Mutating a minibinder against a Sphingobacterium Crp/Fnr regulator

The starting design is a 73-residue minibinder whose three helices lie against a largely hydrophobic face of a Crp/Fnr family transcriptional regulator from Sphingobacterium.

Target sequence: MSFKRYRRGELIFKVGERVDTIALLVEGAVYSDFYDEDGNQRITSFHCPLDSGEIVFNYEDYLQERPSQKSYKAFGDSLLLLLDISAVKVLYDRFPRFYQLELMIMQPNLIHALKNISILQARTAAEKIALLKEHSPKTFQVFPYSYIASFLGIHRNTLNAVLTTL

Starting design: MSKEEKKARFKKHIKAFEGLEDFLDYIIKKNGLDEFFEEFEEFKEWYEELKEAVKNGDEEIYDYLIRLFEDKR

This is the structural model for those sequences.
Amino acid sequence: MSFKRYRRGELIFKVGERVDTIALLVEGAVYSDFYDEDGNQRITSFHCPLDSGEIVFNYEDYLQERPSQKSYKAFGDSLLLLLDISAVKVLYDRFPRFYQLELMIMQPNLIHALKNISILQARTAAEKIALLKEHSPKTFQVFPYSYIASFLGIHRNTLNAVLTTL
Amino acid sequence: MSKEEKKARFKKHIKAFEGLEDFLDYIIKKNGLDEFFEEFEEFKEWYEELKEAVKNGDEEIYDYLIRLFEDKR
Repeated sequence: MSFKRYRRGELIFKVGERVDTIALLVEGAVYSDFYDEDGNQRITSFHCPLDSGEIVFNYEDYLQERPSQKSYKAFGDSLLLLLDISAVKVLYDRFPRFYQLELMIMQPNLIHALKNISILQARTAAEKIALLKEHSPKTFQVFPYSYIASFLGIHRNTLNAVLTTL
Repeated sequence: MSKEEKKARFKKHIKAFEGLEDFLDYIIKKNGLDEFFEEFEEFKEWYEELKEAVKNGDEEIYDYLIRLFEDKR
């Protein structure tokens, strides 16, 4: 029940669903996306296992009490530990010190988001690629260049050219 | 709510703590968070008490858990 395996492309969380489940990425990889008004896929995040543990959770839509505005999907064979958020609420109510644990888990997510802002603000493709490799090296080992290019907002051919001119 | 409806809801709620136990164990150990060991042991003892109450058919525990999961607003 708590551990679940996913195959490449399988939905973990679907756009339009209630946000009620937290996932811990134990093995594999996850990405999130949505489709814009023109029907184009927009990659919004990559998740690879971290030594500290990689949490996959749509905090924004959960806190705003609205249906998920994005999907989360497995890339490759992935193992997730799924946690019902209602159990977390009961935990905090009965054992309130565990709020401190949540804060410690959220810090890597905040740092990751801040690094993504810096990456997307870089002026050249070469700079974006270098920063992404520095901050998220597993992303280049796991995800196809077309997904990485979509996340960076650059052409796939540009990404290939930069990586192959080493 | 009928006894069978309470029992079905309770089984769902008690099962949700299985994932929470696994999650806490993984995170606390992986990050070396010694300051949470005692709190985690207290959680495990509390969870064992809930499971034992299910085994004994304690309907007051069914109502307690349903309230905890469903009346938190």

On the binder's first helix, Phe17, Leu20, Phe23, Leu24 and Ile27 cover a target surface that includes Leu83, Ala87, Leu91, Phe98 and Ile105. The second helix sets Phe36, Glu39, Phe43 and Trp46 along the target's stretch from Leu91 to Met104, and the third brings Leu68 and Phe69 to target Val90.

All structures and effects here come from computation, not from experiment. Each step mutates the incumbent, the best binder so far, and is compared with it. Mutations are carried forward only when a step is favorable.

The first step is Leu33→Ile + Lys72→Gln. The loop leucine rests on target Met104, while the lysine, on the third helix, has no lasting partner. The pair is computed to be unfavorable. Ile33 still meets target Met104 and Gln72 stays free, but binder Leu20 and Leu24 both lose target Leu91. A small shift of the first helix may be the cost, though neither mutation can be singled out.

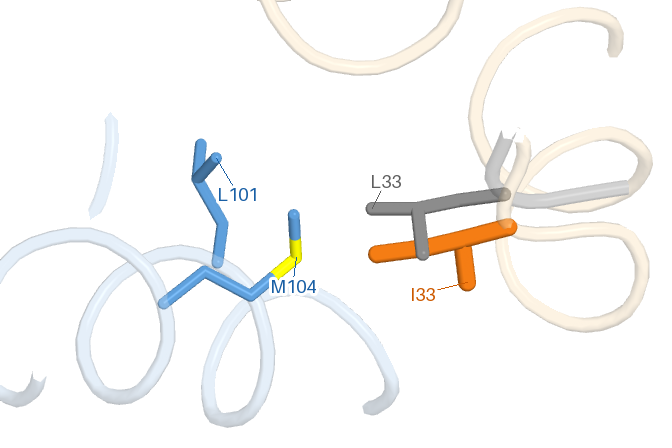
Leu33→Ile near target Leu101 and Met104, with the old side chain in gray, the new one in orange and target residues in blue. Each close-up shows one of several predicted models, with close polar atoms joined by dashes; the discussion ignores those that don't recur across predictions.

Leu68→Glu puts an acid in place of a third-helix leucine that lies on target Val90. It is computed to be strongly unfavorable. The glutamate forms a salt bridge with target Arg94 but leaves the valine, and binder Phe69, Leu24 and Ile27 also lose packing. An exposed ion pair, competing with water, probably does not repay the lost nonpolar contact.

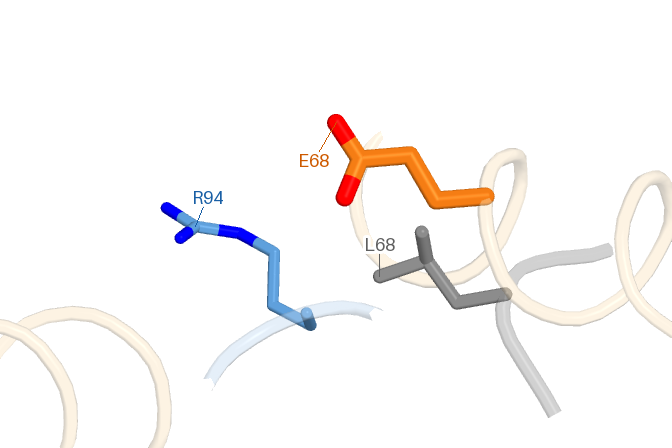
Leu68→Glu and target Arg94, with the old binder laid onto the new pose.

In Leu24→Ile + Ile28→Arg, both on the first helix, the original leucine contacts target Leu91 and Phe98, and the original isoleucine grazes target Phe98 and Leu101. The computed effect is very unfavorable. Ile24 reaches target Phe98 and Leu101 but not Leu91, and Arg28 finds no stable partner. Branching near the backbone may spoil the fit, or the new charge may sit badly beside a hydrophobic patch.

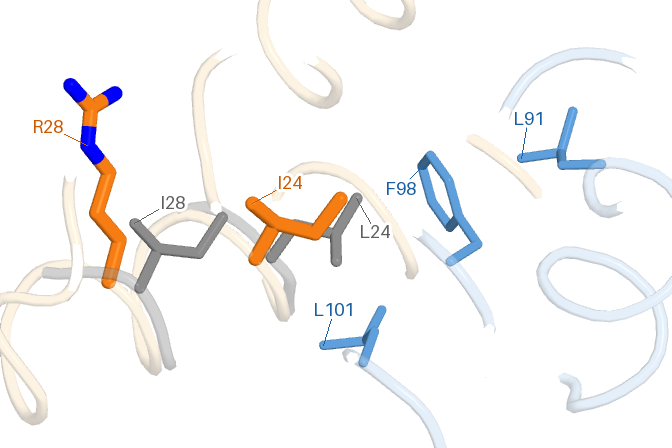
Leu24→Ile + Ile28→Arg with target Leu91, Phe98 and Leu101.

Phe40→His alters a second-helix ring that only brushes target Phe98. This is computed to be highly unfavorable. Histidine makes the same faint contact, but binder Phe36 loses target Gln100 and Leu101. The phenylalanine may brace its neighbors at the interface, a job that a smaller, more polar ring would do poorly.

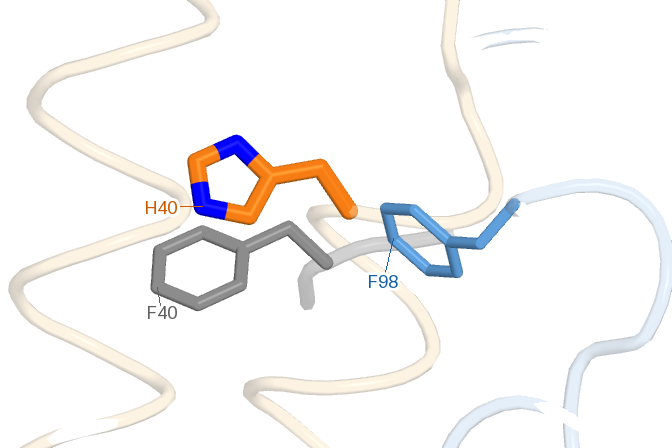
Phe40→His beside target Phe98.

Phe17→Tyr adds a hydroxyl to the first-helix ring that covers target Ala87 and Val90. The computation finds it strongly unfavorable. Tyrosine keeps both partners, and binder Glu39 even gains a salt bridge to target Arg97, so the contacts do not explain the result. One possibility is the cost of taking a hydroxyl out of water and placing it against nonpolar side chains.

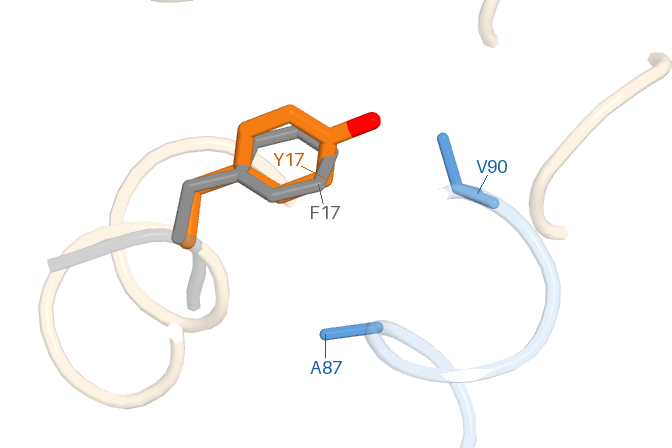
Phe17→Tyr with target Ala87 and Val90.

Gly19→Pro changes a first-helix glycine that lightly touches target Ser2, Leu81, Leu82 and Leu83. The mutation is computed to be favorable, and this design becomes the incumbent. Proline settles against target Ser2 and Leu81. Binder Leu20 gains target Val88, binder Asp22 hydrogen-bonds to the backbone of target Ser2, and binder Tyr26 to target Glu54, although binder Phe36 loses target Met104. Proline often disrupts helices, but here its ring plausibly fills a gap and fixes a flexible backbone in a useful shape.

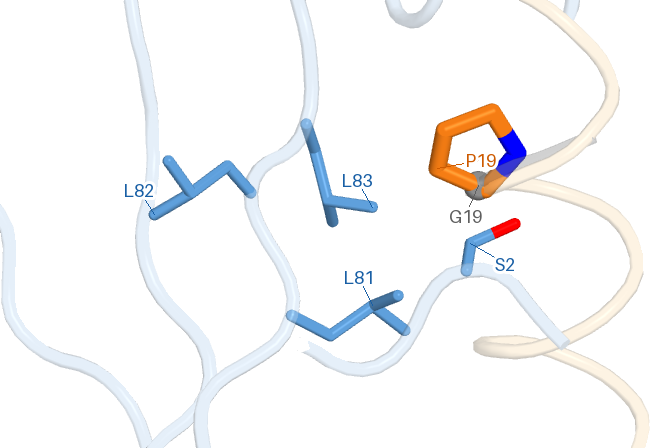
Gly19→Pro with target Ser2, Leu81, Leu82 and Leu83.

With Pro19 in place, the next step is Glu18→Leu + Leu33→Gln. The glutamate skims target Ser2, and the loop leucine lies on target Met104. Together the mutations are computed to be very unfavorable. Leu18 remains marginal, Gln33 makes no persistent contact, and binder Ile27 loses target Ile105. Uncovering this nonpolar edge is a likely cause, though position 18 may contribute.

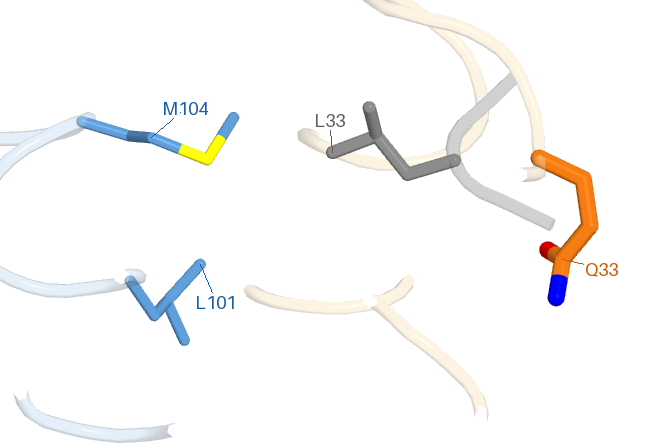
Leu33→Gln near target Leu101 and Met104.

Leu68→Glu is now tried on the Pro19 incumbent, where the leucine still contacts target Val90. The computed outcome is unfavorable. Glutamate again exchanges the valine for a salt bridge with target Arg94, which still appears to be a poor trade. This time no packing is lost elsewhere, perhaps explaining the smaller penalty.

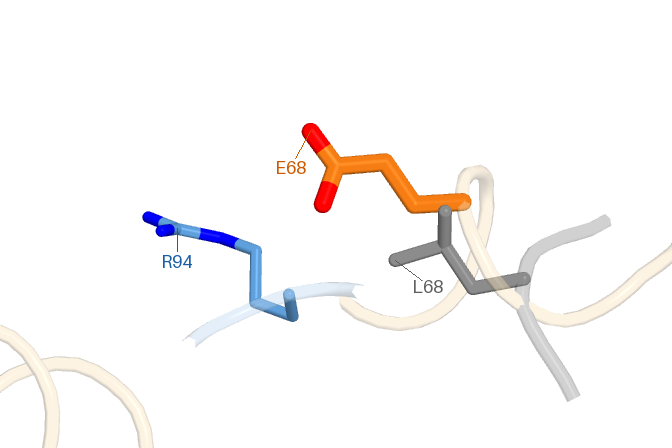
Leu68→Glu beside target Arg94, with the old binder superimposed on the new pose.

Phe23→Lys + Leu24→Lys changes the middle of the first helix. The phenylalanine sits on the target's Leu24, Leu83 and Ile105, and the binder's own Leu24 on target Leu91 and Phe98. The step is computed to be severely unfavorable. The variant cannot be placed reliably on the target, so its contacts are unknown. Adjacent positive charges would presumably be costly to bury on so hydrophobic a surface.

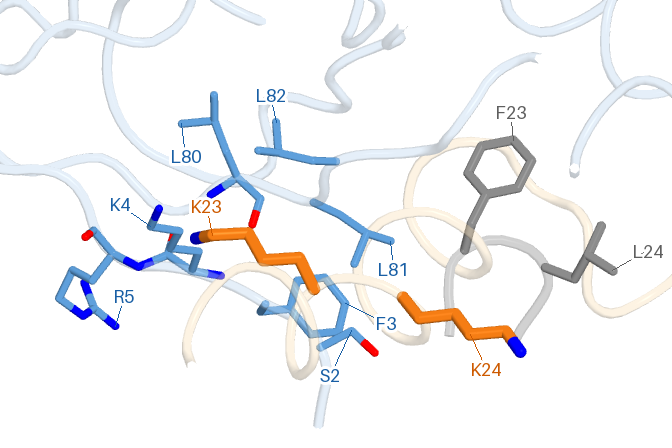
Phe23→Lys + Leu24→Lys laid onto the earlier design's pose, with target Ser2 to Arg5 and Leu80 to Leu82.

Pro19→Phe + Trp46→Asn replaces the proline on target Ser2 and Leu81, along with a second-helix tryptophan that began against target Arg94 and Phe95. This pair is computed to be strongly unfavorable, and no trustworthy arrangement of the complex emerges. Phenylalanine may be too bulky for the proline's niche, and asparagine too small and polar to stand in for tryptophan. Either could be enough.

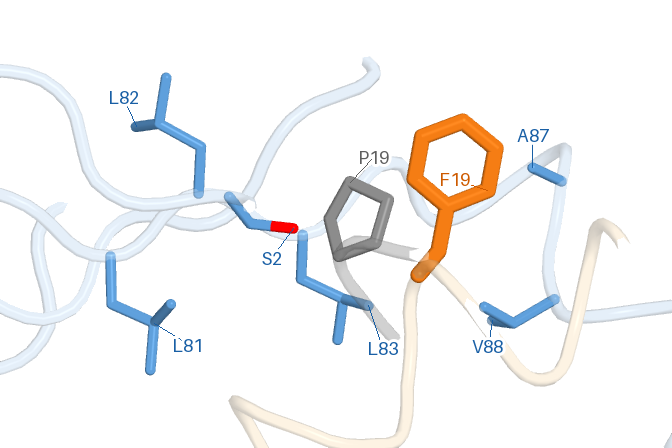
Pro19→Phe with target Ser2, Leu81 to Leu83, Ala87 and Val88.

Next comes Phe43→Thr + Arg73→Lys. The second-helix ring presses on target Leu91 and Phe95, while the terminal arginine hardly reaches target Arg18. By computation, the change is highly unfavorable. Thr43 retains only target Phe95, and Lys73 has no regular contact. The loss of the large ring seems the likelier cause, though this step alone cannot separate the two.

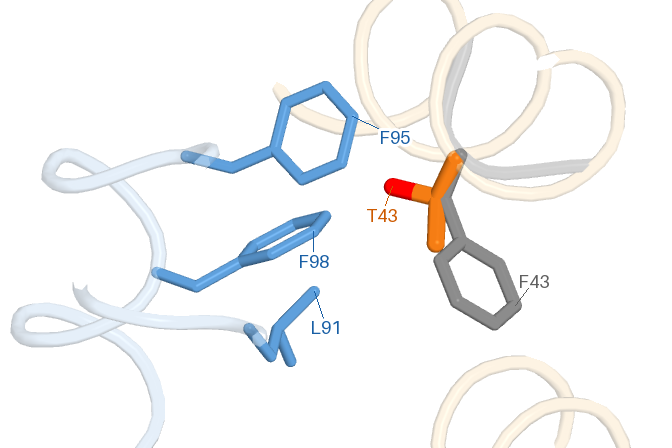
Phe43→Thr with target Leu91, Phe95 and Phe98.

Phe40→Val + Phe43→Asp exchanges two rings on the second helix, one at the fringe of target Phe98 and the other on target Leu91 and Phe95. The result is computed to be very unfavorable, with no dependable placement of the binder. Shrinking both side chains while adding a charge probably dismantles this helix's hydrophobic face.

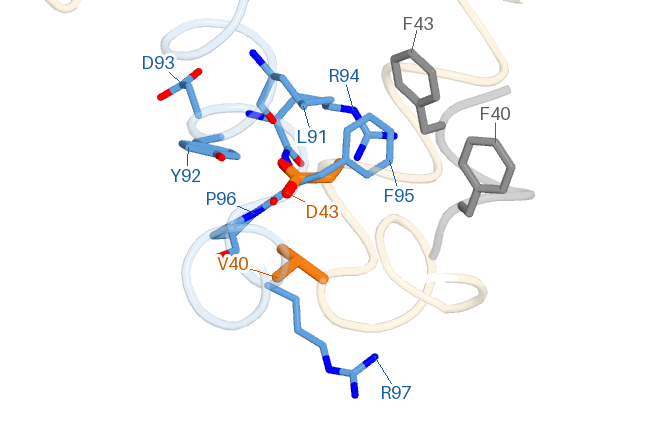
Phe40→Val + Phe43→Asp laid onto the earlier design's pose, with target Leu91 to Arg97.

Phe43→Thr is then made alone, at the ring that meets target Leu91 and Phe95. It is computed to be strongly unfavorable even without the change at position 73. Threonine touches both partners, but the binder's Pro19, Leu20 and Glu39 lose packing. A small polar side chain can reach the same residues while burying much less surface, so the site likely needs hydrophobic bulk.

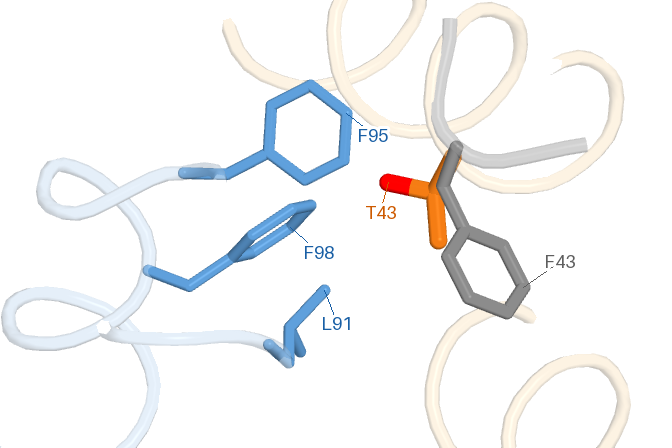
The single mutation Phe43→Thr among target Leu91, Phe95 and Phe98.

In Pro19→Ser + Glu39→Asp, the proline starts on target Ser2 and Leu81, and the second-helix glutamate along target Phe95, Arg97 and Phe98. The computed effect is unfavorable by a wide margin. The binder shifts on the target: Ser19 meets target Leu83, while Asp39 keeps target Phe98 and forms a salt bridge with target Arg97. The contacts that binder Leu20 and Asp22 gained with the proline disappear, which suggests that its removal is the problem.

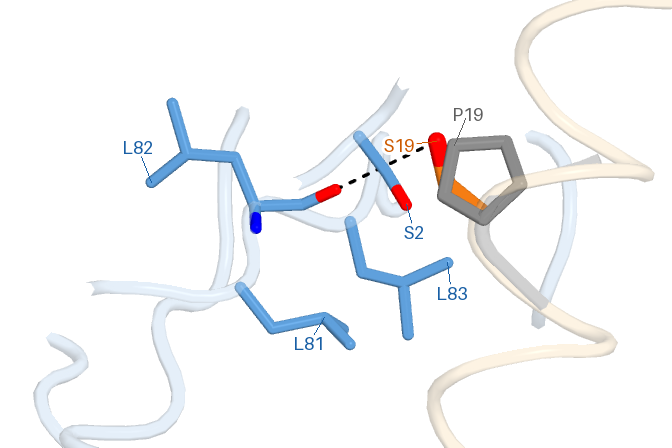
Pro19→Ser with target Ser2, Leu81, Leu82 and Leu83.

Glu42→Trp + Lys72→Trp replaces a second-helix glutamate that grazes target Phe95 and a lysine that, in this incumbent, leans on target Lys89. The pair is computed to be highly unfavorable. Trp42 lies against target Phe95 and Trp72 against target Ala87 and Val90, added packing that leaves the outcome unexplained. The second ring might crowd a patch already served by binder Phe17 and Phe69.

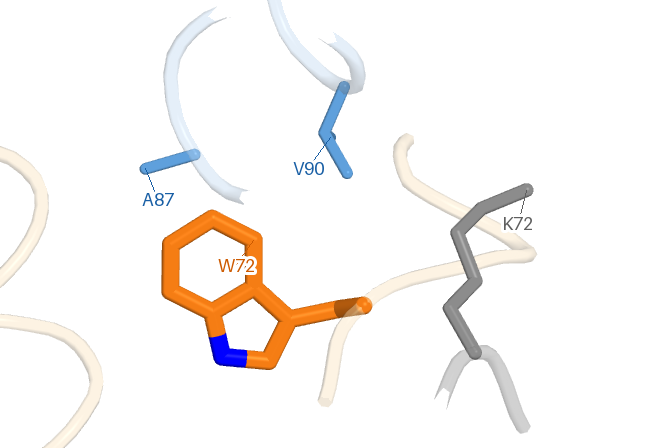
Lys72→Trp with target Ala87 and Val90, the old binder laid onto the new pose.

Lys72→Glu reverses the charge of the residue resting on target Lys89. It is computed to be about neutral, and the incumbent stays. The glutamate scarcely reaches that lysine and forms no salt bridge. Opposite charges probably offer little when both side chains can remain in water.

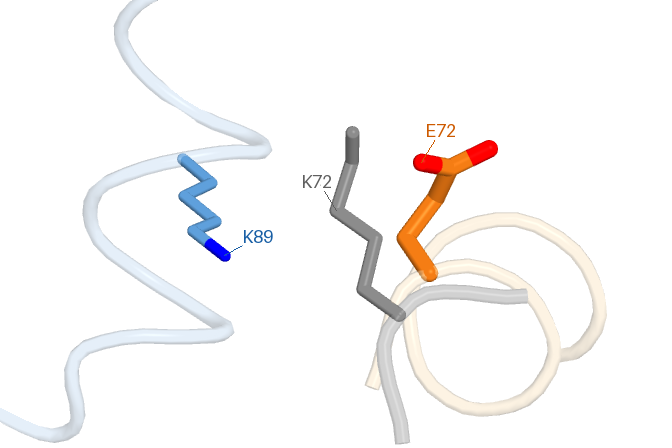
Lys72→Glu beside target Lys89.

Glu39→Asp + Leu68→Glu changes the glutamate along target Phe95, Arg97 and Phe98 and the leucine on target Val90. The combination is computed to be favorable, and both mutations join Pro19 in the incumbent. Asp39 forms a salt bridge with target Arg97 while staying against target Phe98, and binder Phe17 gains target Leu91. Unlike before, Glu68 keeps contact with target Val90, despite the like charge of nearby target Asp93. Gaining an ion pair without uncovering the valine may explain the benefit, though neither mutation can take the credit alone. Both appeared in unfavorable steps, so their context seems to matter.

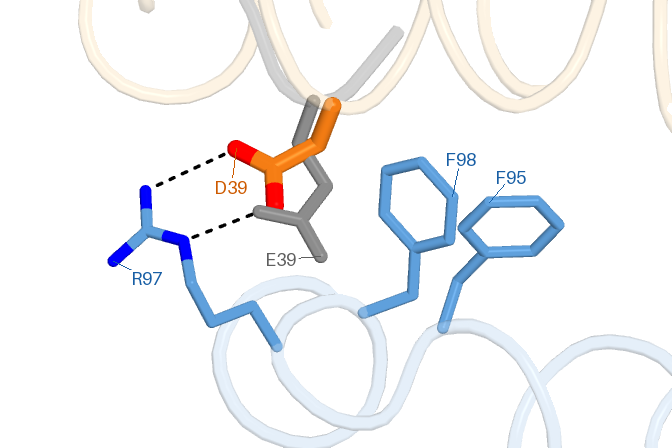
Glu39→Asp with target Phe95, Arg97 and Phe98.

Glu68→Asp + Phe69→Leu shortens neighbors on the third helix. The glutamate lies on target Val90 near Asp93, and the ring covers target Ser86, Ala87 and Val90. Computation rates the step unfavorable. Asp68 has no lasting contact, Leu69 only brushes target Asp93, and binder Lys72 loses packing on target Lys89 and Asp93. The smaller side chains probably lack the reach to keep this helix seated.

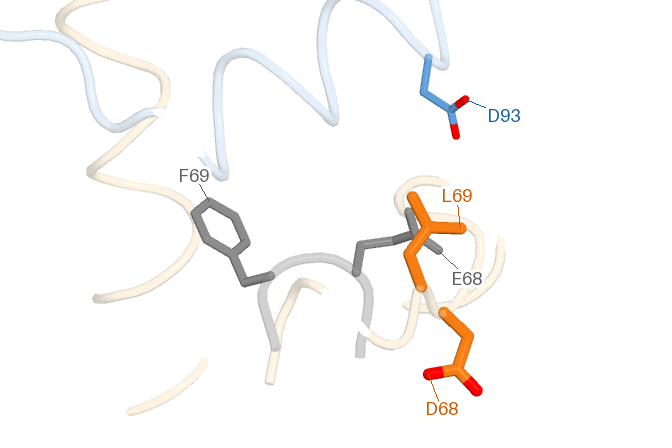
Glu68→Asp + Phe69→Leu and target Asp93, with the old binder laid onto the new pose.

Arg9→Leu + Lys72→His involves a first-helix arginine with no stable target contact and a lysine that now lies along target Lys89, Val90 and Asp93. That lysine makes a backbone hydrogen bond to the first of these and a salt bridge with the third. The step is computed to be favorable, and both mutations are kept. His72 preserves the packing on target Lys89 and Val90, hydrogen-bonds to target Asp93, and bonds through its backbone to target Ser86. Its compact polar ring may suit this rim, while Leu9, still off the interface, could act through the binder's own fold. Their shares cannot be separated.

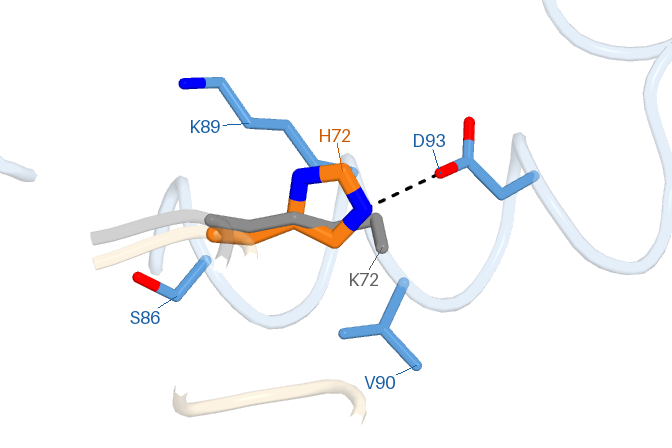
Lys72→His with target Ser86, Lys89, Val90 and Asp93.

The best design overall carries Arg9→Leu + Gly19→Pro + Glu39→Asp + Leu68→Glu + Lys72→His. It is computed to be far more favorable than the start, and its interface is predicted with confidence.

Final design: MSKEEKKALFKKHIKAFEPLEDFLDYIIKKNGLDEFFEDFEEFKEWYEELKEAVKNGDEEIYDYLIREFEDHR

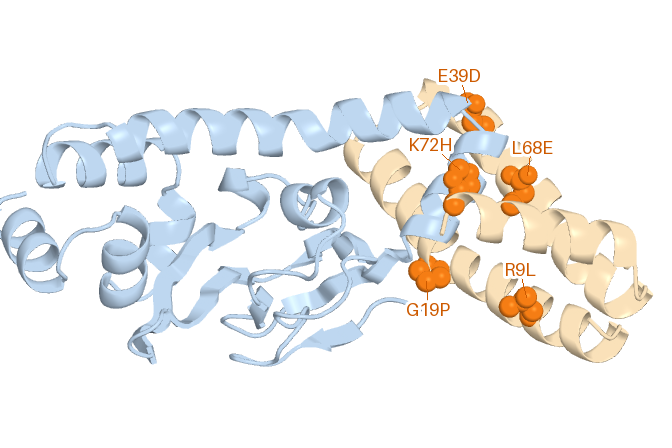
The whole final complex, with the target in pale blue, the binder in pale orange and the side chains that differ from the start as orange spheres.

Against this target, the predictions favor a broad, closely fitted hydrophobic face. Binder Phe17, Leu20, Phe23, Leu24 and Ile27 carry it on the first helix, Leu33 in the loop, Phe36, Phe43 and Trp46 on the second helix, and Phe69 on the third, with Phe40 as a likely support. Proline is the preferred residue among those tried at binder position 19, beside target Ser2 and Leu81.

Around that face, the predictions favor polar side chains that pack as well as bond: binder Asp22 at target Ser2, Tyr26 and Lys30 at target Glu54, Asp39 at target Arg97, and His72 at target Asp93. Binder position 68 does best when its side chain stays on target Val90. The changes to avoid, by these predictions, are charges or hydroxyls within the hydrophobic face, smaller replacements for its aromatic rings, paired tryptophans at positions 42 and 72, and salt bridges gained by leaving target Val90.